# Designing a minibinder against a DUF4399 domain

How does a small protein grip a surface that is partly acidic, partly greasy and built mostly from loops? Carboxylates are costly to take out of water unless they find new partners, exposed backbone needs well-aimed hydrogen bonds, and nonpolar groups need a neighbor of matching shape. This is the problem posed by our target, a DUF4399 domain-containing protein from the CS clade. All structures and binding effects here are computed estimates that only experiments could confirm.

The target sequence, possibly one domain of the full protein: MIASPLLAAPAPSLASVTFLNVDNGATVSSPVHLELAVKGYDVWPASEGVVPGTGHFHVIVDRASSEKLEEGDVIPFDATHLHYGKGQVSVDVPLTPGKHTLTLQFANALHESYGEAEREDISITVQ

The starting binder, 63 residues long: QHYAISERKDKYNVHLRIPGLKPPGNDTYDPADAFKVFSYPKSLTLEEVKEKAEELVKAYGLV

Folding the sequences together gives this model.
């Protein structure tokens, strides 16, 4: 059989991290409730130290178009980079009404990004 | 322990643990795992970076 370069339907584009309960384009109320998941890693508190294959979530507000966190980049320590270093996977984020972006970024215990494959960006409207 | 060092392709990062460090307007950080980061060029040896880290520990009163 000669394989066609026209493959089957495009595979779903899945980030290894996911906002499980909020789709891109959603309209939500504040505080915005988020359920967070990662594939291929275990979610651990940062207090356990750097262990390969483990990490924790950061939720980054209003940086999706302006910030790139390559593998090894330290996630900034400021008001828009929310840090769930106790291994939280279910969180509430107070946000002002209007349009926001959220970035889900997985990072090691030193808050160093695992890179683009462990990142998802969504746009939301908060009422 | 007051710091950790990570190595990247073109720099070393010193992650200085500062108890109680929190950014204004952001309550999500666990004080026990909050770090301030200092970067040093690879022209320094690891031993020199460790010396810089020890200077930071003293400067921040973490001894």
């Amino acid at each position: 059989m000669i394989a066609s370069p026209l493959l089957a339907a495009p595979a779903p584009s899945l980030a290894s991290v996911t906002f499980l309960n909020v789709d891109n384009g959603a309209t939500v109320s504040s505080p915005v409730h988020l359920e967070l998941a990662v594939k291929g890693y275990d979610v651990w508190p940062a207090s356990e130290g750097v262990v390969p294959g483990t990490g924790h979530f950061h939720v980054i507000v209003d940086r999706a178009s302006s910030e790139k966190l390559e593998e090894g980049d330290v996630i900034p320590f400021d008001a828009t980079h929310l840090h769930y270093g106790k291994g939280q996977v279910s969180v509430d984020v107070p946000l002002t009404p209007g349009k926001h972006t959220l970035t889900l970024q997985f990072a090691n215990a030193l808050h160093e990004s695992y890179g683009e494959a462990e990142r998802e960006d969504i746009s939301i409207t908060v009422q | 322990q007051h710091y950790a060092i990570s190595e990247r392709k073109d720099k070393y990062n010193v992650h200085l643990r500062i108890p109680g460090l929190k950014p204004p307007g952001n309550d999500t950080y666990d004080p026990a795992d909050a770090f301030k980061v200092f970067s040093y060029p690879k022209s320094l040896t690891l031993e020199e970076v460790k010396e810089k880290a020890e200077e930071l520990v003293k400067a921040y009163g973490l001894v």

The binder presents strands and a long loop to the target. Every binder residue discussed is numbered below 40, and every target residue above 40. Each mutant is made from, and compared with, the best design so far, called the baseline.

## 1. Positions 8, 25 and 37

What happens when Arg8His, Gly25Leu and Val37Asn are made together? Predicted binding is stronger, and all three replacements enter the baseline.

On the binder's first strand, Arg8 forms a salt bridge with the target's Glu112. His8 instead hydrogen-bonds to both Glu71 and Glu112, still resting against Gly72. In the loop, Leu25 packs against Ala79, which glycine only grazes, while Asn37 on the third strand keeps valine's contact with Val74.

Elsewhere, the binder's Lys11 gains a salt bridge to Asp73 and Asn13 a hydrogen bond to the Gly72 backbone, although Ala4, Leu21 and Pro23 lose contacts and Asp10 approaches the like-charged Glu70. No single replacement can claim the credit.

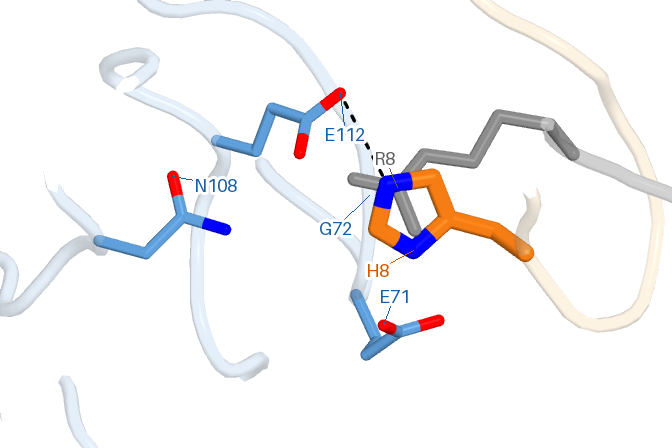
Arg8His near Glu71, Gly72 and Glu112, with the old side chain gray, the new one orange and target residues blue. In every panel, a dashed line is a polar contact in that particular model; the text goes by what most predictions agree on, which may be fewer bonds.

## 2. Positions 25 and 35

How does the loop respond to Leu25Phe with Phe35Ile? This mutant is a much poorer predicted binder.

Phe25 extends leucine's contact with the target's Ala79 to Phe77 and Asp78. But Phe35 lies against Leu110 and His111, and isoleucine finds no lasting contact. The binder's Tyr29 and Asp33 lose interactions too. Removing the ring at 35 is a plausible cause, though this pair cannot establish it.

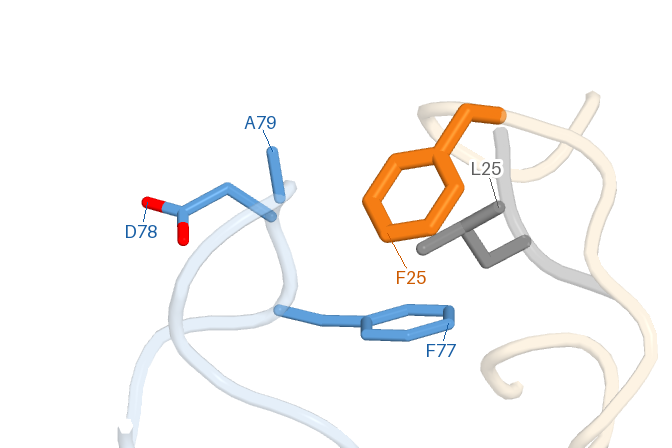
Leu25Phe beside the target's Phe77, Asp78 and Ala79, with the old binder laid onto the new pose.

## 3. Position 35

What does Phe35Thr do by itself? Predicted affinity falls sharply.

Like isoleucine, threonine fails to keep hold of the target's Leu110 and His111, and the binder's His8 also loses Glu71. Both substitutes are shorter, branched near the backbone and nonaromatic, which suggests that this patch needs the reach and flat face of a ring.

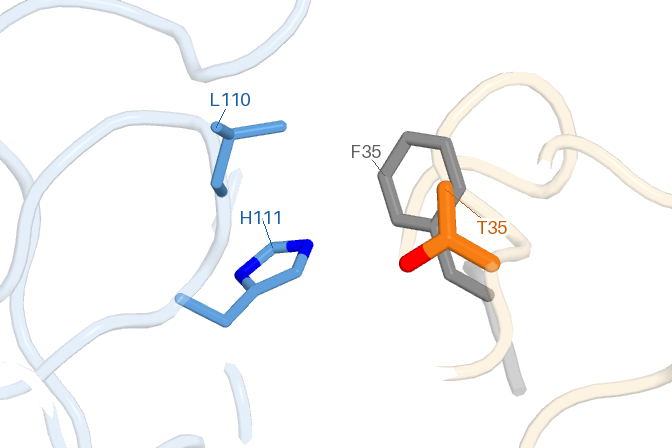
Phe35Thr next to the target's Leu110 and His111.

## 4. Positions 11 and 30

Where do Lys11Asn and Asp30Glu take the design? The predicted effect is strongly negative.

Lys11, on the second strand, touches the target's Gly72 and pairs with Asp73, whereas Asp30 in the loop only brushes Lys86. The mutant cannot be placed reliably on the target, so its contacts are unknown. A short, neutral asparagine cannot form that salt bridge, making it the likelier culprit.

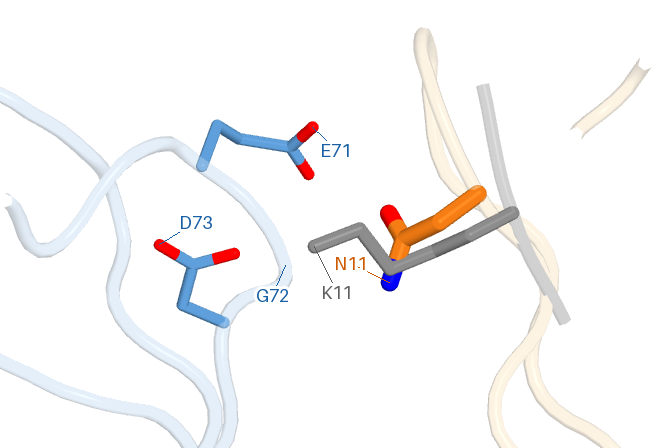
Lys11Asn near the target's Glu71, Gly72 and Asp73.

## 5. Positions 13, 24 and 33

What follows from combining Asn13Ala, Pro24Phe and Asp33Asn? Predicted binding is far weaker, and no dependable complex emerges.

In the baseline, Asn13 on the second strand hydrogen-bonds to the target's Gly72 backbone and Glu112, which alanine's methyl group cannot do. Pro24 rests on Phe77 and Asp78. Asp33 sits against the helical Ala46 and Ser47, bonding to the Ser47 backbone and, through its own backbone, to His111. Any of these sites could be responsible.

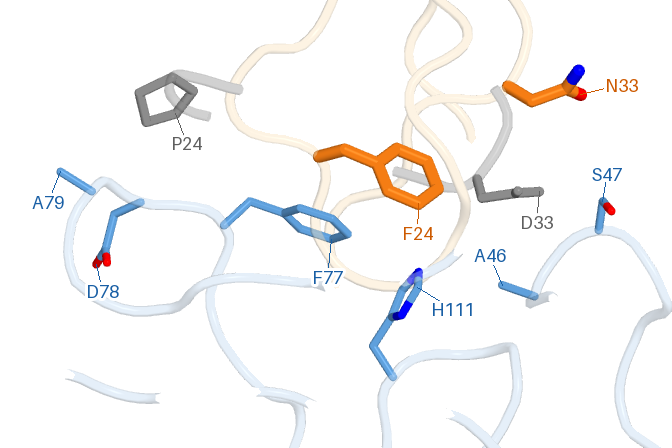
Pro24Phe and Asp33Asn, laid onto the baseline pose, near the target's Ala46, Ser47, Phe77, Asp78 and His111.

## 6. Positions 13 and 24

How about Asn13Thr together with Pro24Ala? The pair is predicted to weaken binding greatly, leaving the binder's placement uncertain.

Threonine can hydrogen-bond, but may be too short to span the target's Gly72 and Glu112 as asparagine does. Alanine gives up the proline ring that meets Phe77 and Asp78. The two effects cannot be separated.

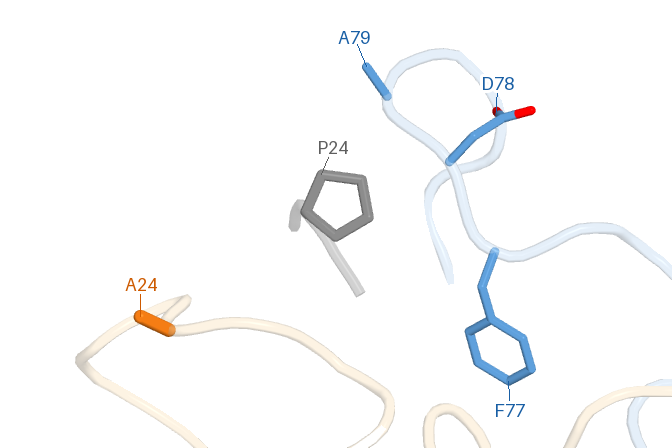
Pro24Ala, laid onto the baseline pose, beside the target's Phe77, Asp78 and Ala79.

## 7. Positions 11, 15 and 33

What is the effect of Lys11Asn, His15Tyr and Asp33Tyr? Predicted affinity drops steeply, with no trustworthy bound structure.

His15, on the second strand, packs against the target's Leu110 and hydrogen-bonds to Glu112. A larger tyrosine might crowd that site, as it might at position 33 beside Ala46 and Ser47. Yet the charge facing Asp73 is also gone, so neither tyrosine can be judged alone.

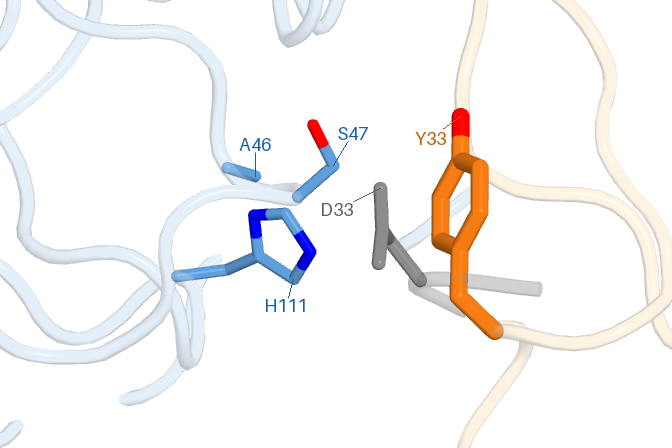
Asp33Tyr, laid onto the baseline pose, near the target's Ala46, Ser47 and His111.

## 8. Positions 9 and 13

How does the binder fare with Lys9Gln and Asn13Glu? It becomes a far poorer predicted binder, without a convincing position on the target.

Lys9, in a loop, hardly reaches the target's Glu71. Glu13 exchanges the amide that bonds to Gly72 and Glu112 for a carboxylate, probably losing a donor and adding repulsion. All three substitutes at 13 accompany large losses, though always with other replacements.

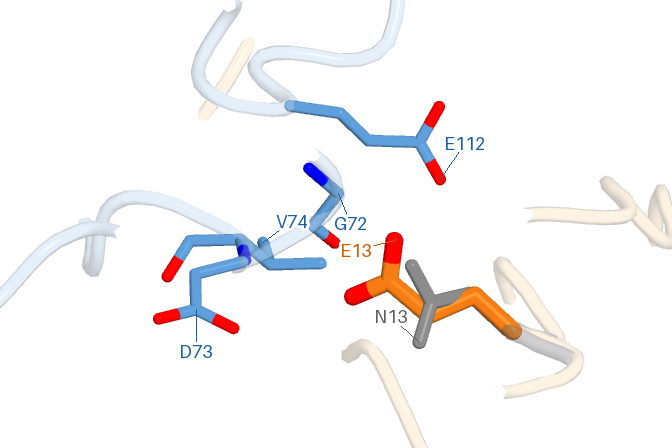
Asn13Glu, laid onto the baseline pose, among the target's Gly72, Asp73, Val74 and Glu112.

## 9. Position 8

What does His8Lys do on its own? The predicted effect is heavily negative.

A positive charge looks suitable beside the target's Glu71 and Glu112, yet the modelled complex becomes too uncertain to interpret. Histidine hydrogen-bonds to both glutamates from a compact ring, an arrangement that a flexible chain may be unable to reproduce.

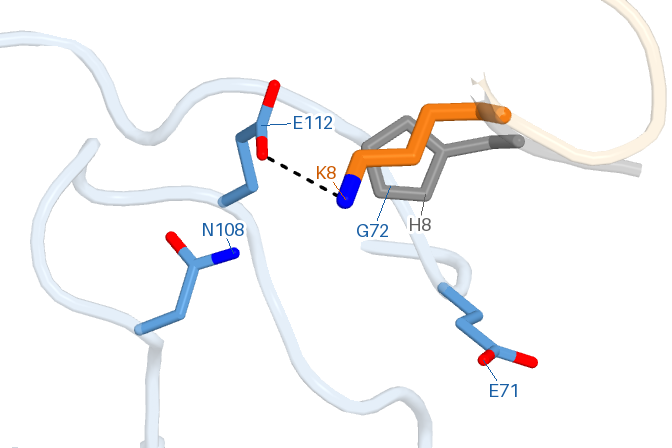
His8Lys near the target's Glu71, Gly72 and Glu112.

## 10. Position 11

And what of Lys11Leu alone? Predicted binding is much weaker.

Leucine only skims the target's Gly72 and Asp73, and the salt bridge disappears. The binder's Pro24 also loses Asp78, and the Asp33 backbone loses its bond to His111. This single replacement shows that position 11 matters in the model, probably because Asp73 needs a long, positively charged partner.

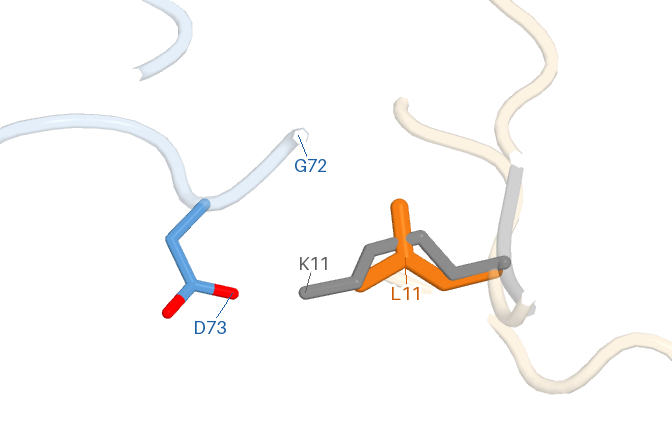
Lys11Leu beside the target's Gly72 and Asp73.

## 11. Position 34

What comes of Ala34Val in the loop? Predicted affinity rises, and Val34 joins the baseline.

Both residues pack against the target's Phe77, so no new partner explains the gain. Valine's two extra carbons may cover the aromatic ring more fully, or its branching may steady the loop.

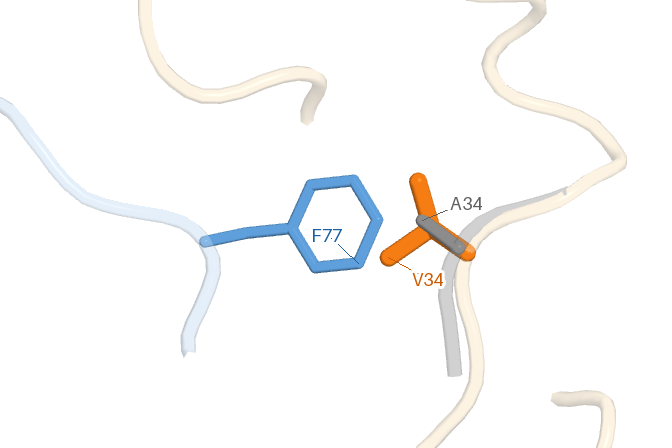
Ala34Val against the target's Phe77.

## 12. Position 28

How does the loop take Thr28Gln? The replacement is predicted to weaken binding.

Thr28 hydrogen-bonds to the backbone of the target's His83 and packs on Tyr84, while its own backbone bonds to the Gly85 and Lys86 backbone and to Gln88. Glutamine keeps only the Tyr84 contact, and the binder's Asp33 loses its packing against Ser47. Threonine's short hydroxyl side chain seems to hold the loop where these bonds can form.

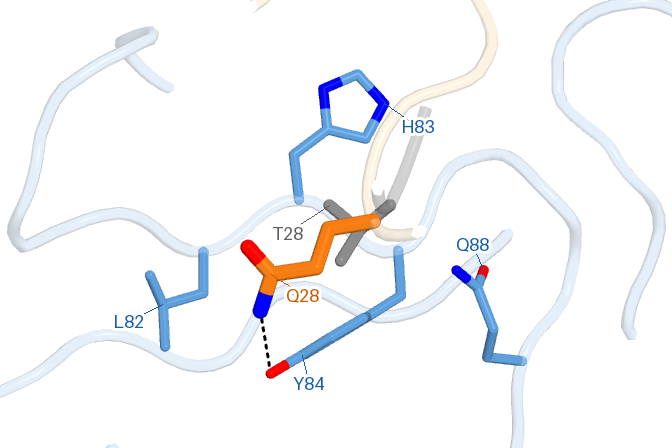
Thr28Gln near the target's Leu82, His83, Tyr84 and Gln88.

## 13. Position 8

What does His8Lys do now that Val34 is present? Predicted affinity again falls a long way.

This time the contacts can be read. Lysine touches the target's Gly72 and forms a salt bridge with Glu112, like the original arginine, but misses Glu71. The binder's Thr28 also loses its backbone bond to Lys86. Engaging both glutamates appears to be worth more than pairing charges with one.

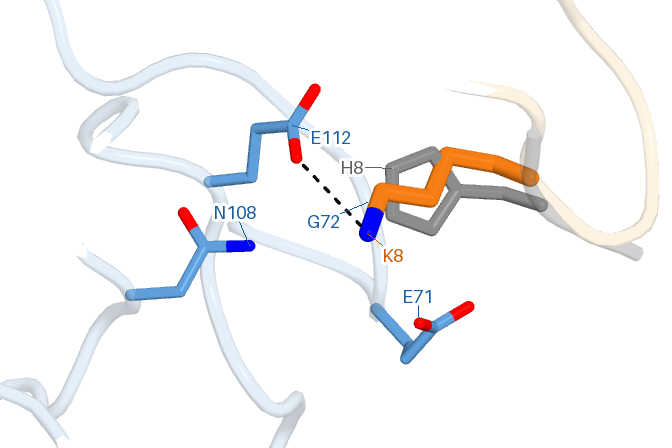
His8Lys in the Val34 background, near the target's Glu71, Gly72 and Glu112.

## 14. Positions 25, 27 and 30

What do Leu25Gln, Asp27Ser and Asp30Glu achieve together? Predicted binding is essentially unchanged, so the baseline stays.

Glu30 makes a salt bridge to the target's Lys86, which aspartate scarcely touches. Ser27 bonds to the Phe77 backbone, replacing Asp27's backbone bond to Lys86, and the binder's Tyr29 gains contacts with His58, Pro76 and His111. Against this, Gln25 loses most of leucine's packing on Asp78 and Ala79, and Thr28 lets go of Tyr84, Gly85 and Lys86. Gains and losses apparently cancel.

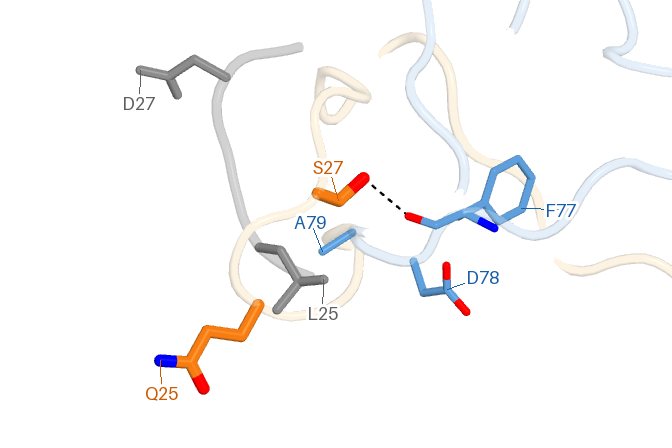
Asp27Ser and Leu25Gln near the target's Phe77, Asp78 and Ala79, with the old binder laid onto the new pose.

## 15. Positions 11, 29 and 33

Where does a mutant with Lys11His, Tyr29Trp and Asp33Ser stand? It is a much poorer predicted binder, with no credible bound arrangement.

Histidine is shorter than lysine and usually neutral, so the bridge to the target's Asp73 is probably lost. Tryptophan adds bulk where Tyr29 meets Phe77 and His83, and serine removes the carboxylate beside Ser47. Position 11 might suffice as an explanation, but the others may contribute.

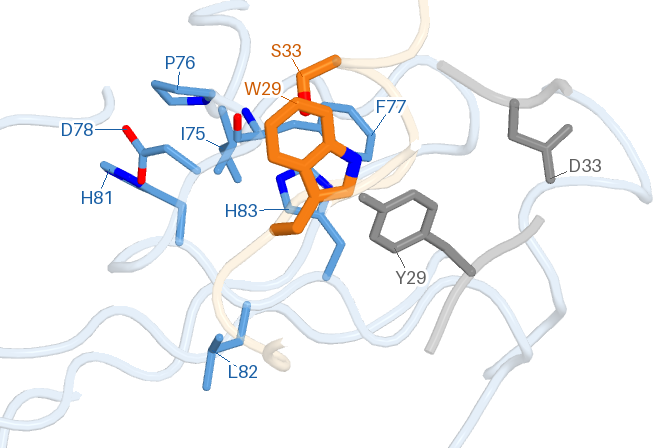
Tyr29Trp and Asp33Ser, laid onto the baseline pose, with target residues including Phe77, His81 and His83.

## 16. Positions 11 and 25

What results from Lys11Met with Leu25Trp? The predicted effect is severely negative, and the binding geometry is unresolved.

Methionine approaches lysine's length but offers the target's Asp73 no charge, consistent with the other losses at 11. Tryptophan may also fit badly where Leu25 lies on Asp78 and Ala79, though that is not tested separately.

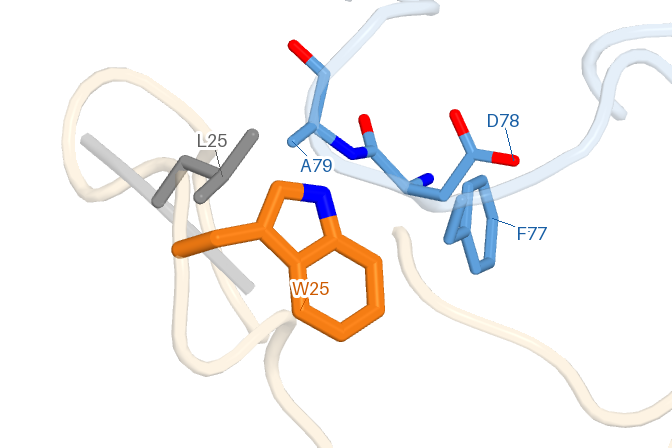
Leu25Trp beside the target's Phe77, Asp78 and Ala79.

## 17. Positions 24 and 29

How do Pro24Met and Tyr29Ile work out? The mutant is a better predicted binder, and both replacements are kept.

Met24 gives up proline's contact with the target's Phe77 and finds no stable substitute. Ile29 also leaves Phe77, but retains tyrosine's contact with His83 and adds Gly85. A compact side chain may fit better there, or losing proline may relax the loop; the contacts do not settle which. Proline at 24 is evidently dispensable in this setting.

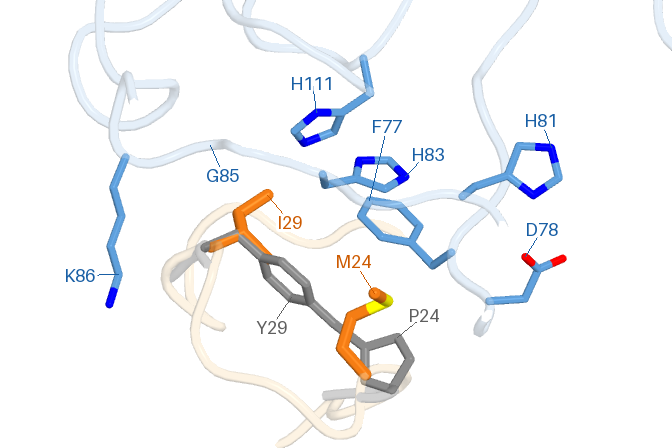
Tyr29Ile and Pro24Met near the target's Phe77, His83 and Gly85.

## What this target wants from a binder

The best design overall is the mutant from trial 17, carrying Arg8His, Pro24Met, Gly25Leu, Tyr29Ile, Ala34Val and Val37Asn. Its predicted binding is far stronger than that of the starting binder, and its interface is modelled with confidence.

Its sequence: QHYAISEHKDKYNVHLRIPGLKPMLNDTIDPADVFKNFSYPKSLTLEEVKEKAEELVKAYGLV

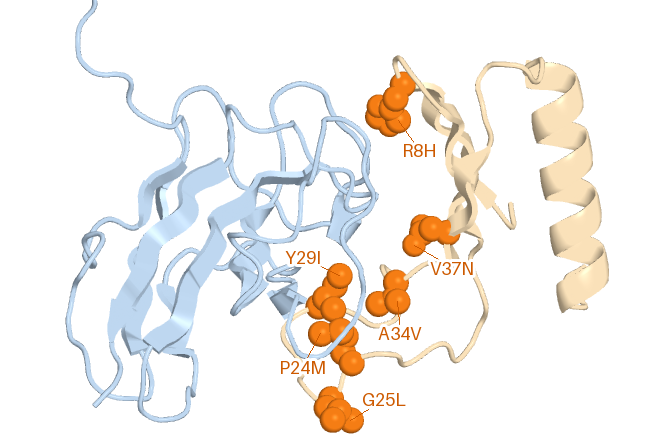
The whole final complex, with the target pale blue, the binder pale orange and side chains that differ from the start as orange spheres.

Along the binder's strands, the predictions favor precise partners for the target's acids: histidine at 8 spanning Glu71 and Glu112, and lysine at 11 pairing with Asp73. Ser6, Asn13 and His15 also hydrogen-bond to Glu112, although none is tested alone.

In the loop, they favor an aromatic ring at 35 against Leu110 and His111, valine at 34 against Phe77, and threonine at 28 along the backbone from His83 to Lys86. Ile29 against His83 and Gly85, and Asp33 beside Ala46 and Ser47, look worth keeping on less direct evidence.

The predictions argue against removing the charge at 11, shrinking the ring at 35, lengthening 28 to glutamine, or trading the two-glutamate contact at 8 for a single salt bridge.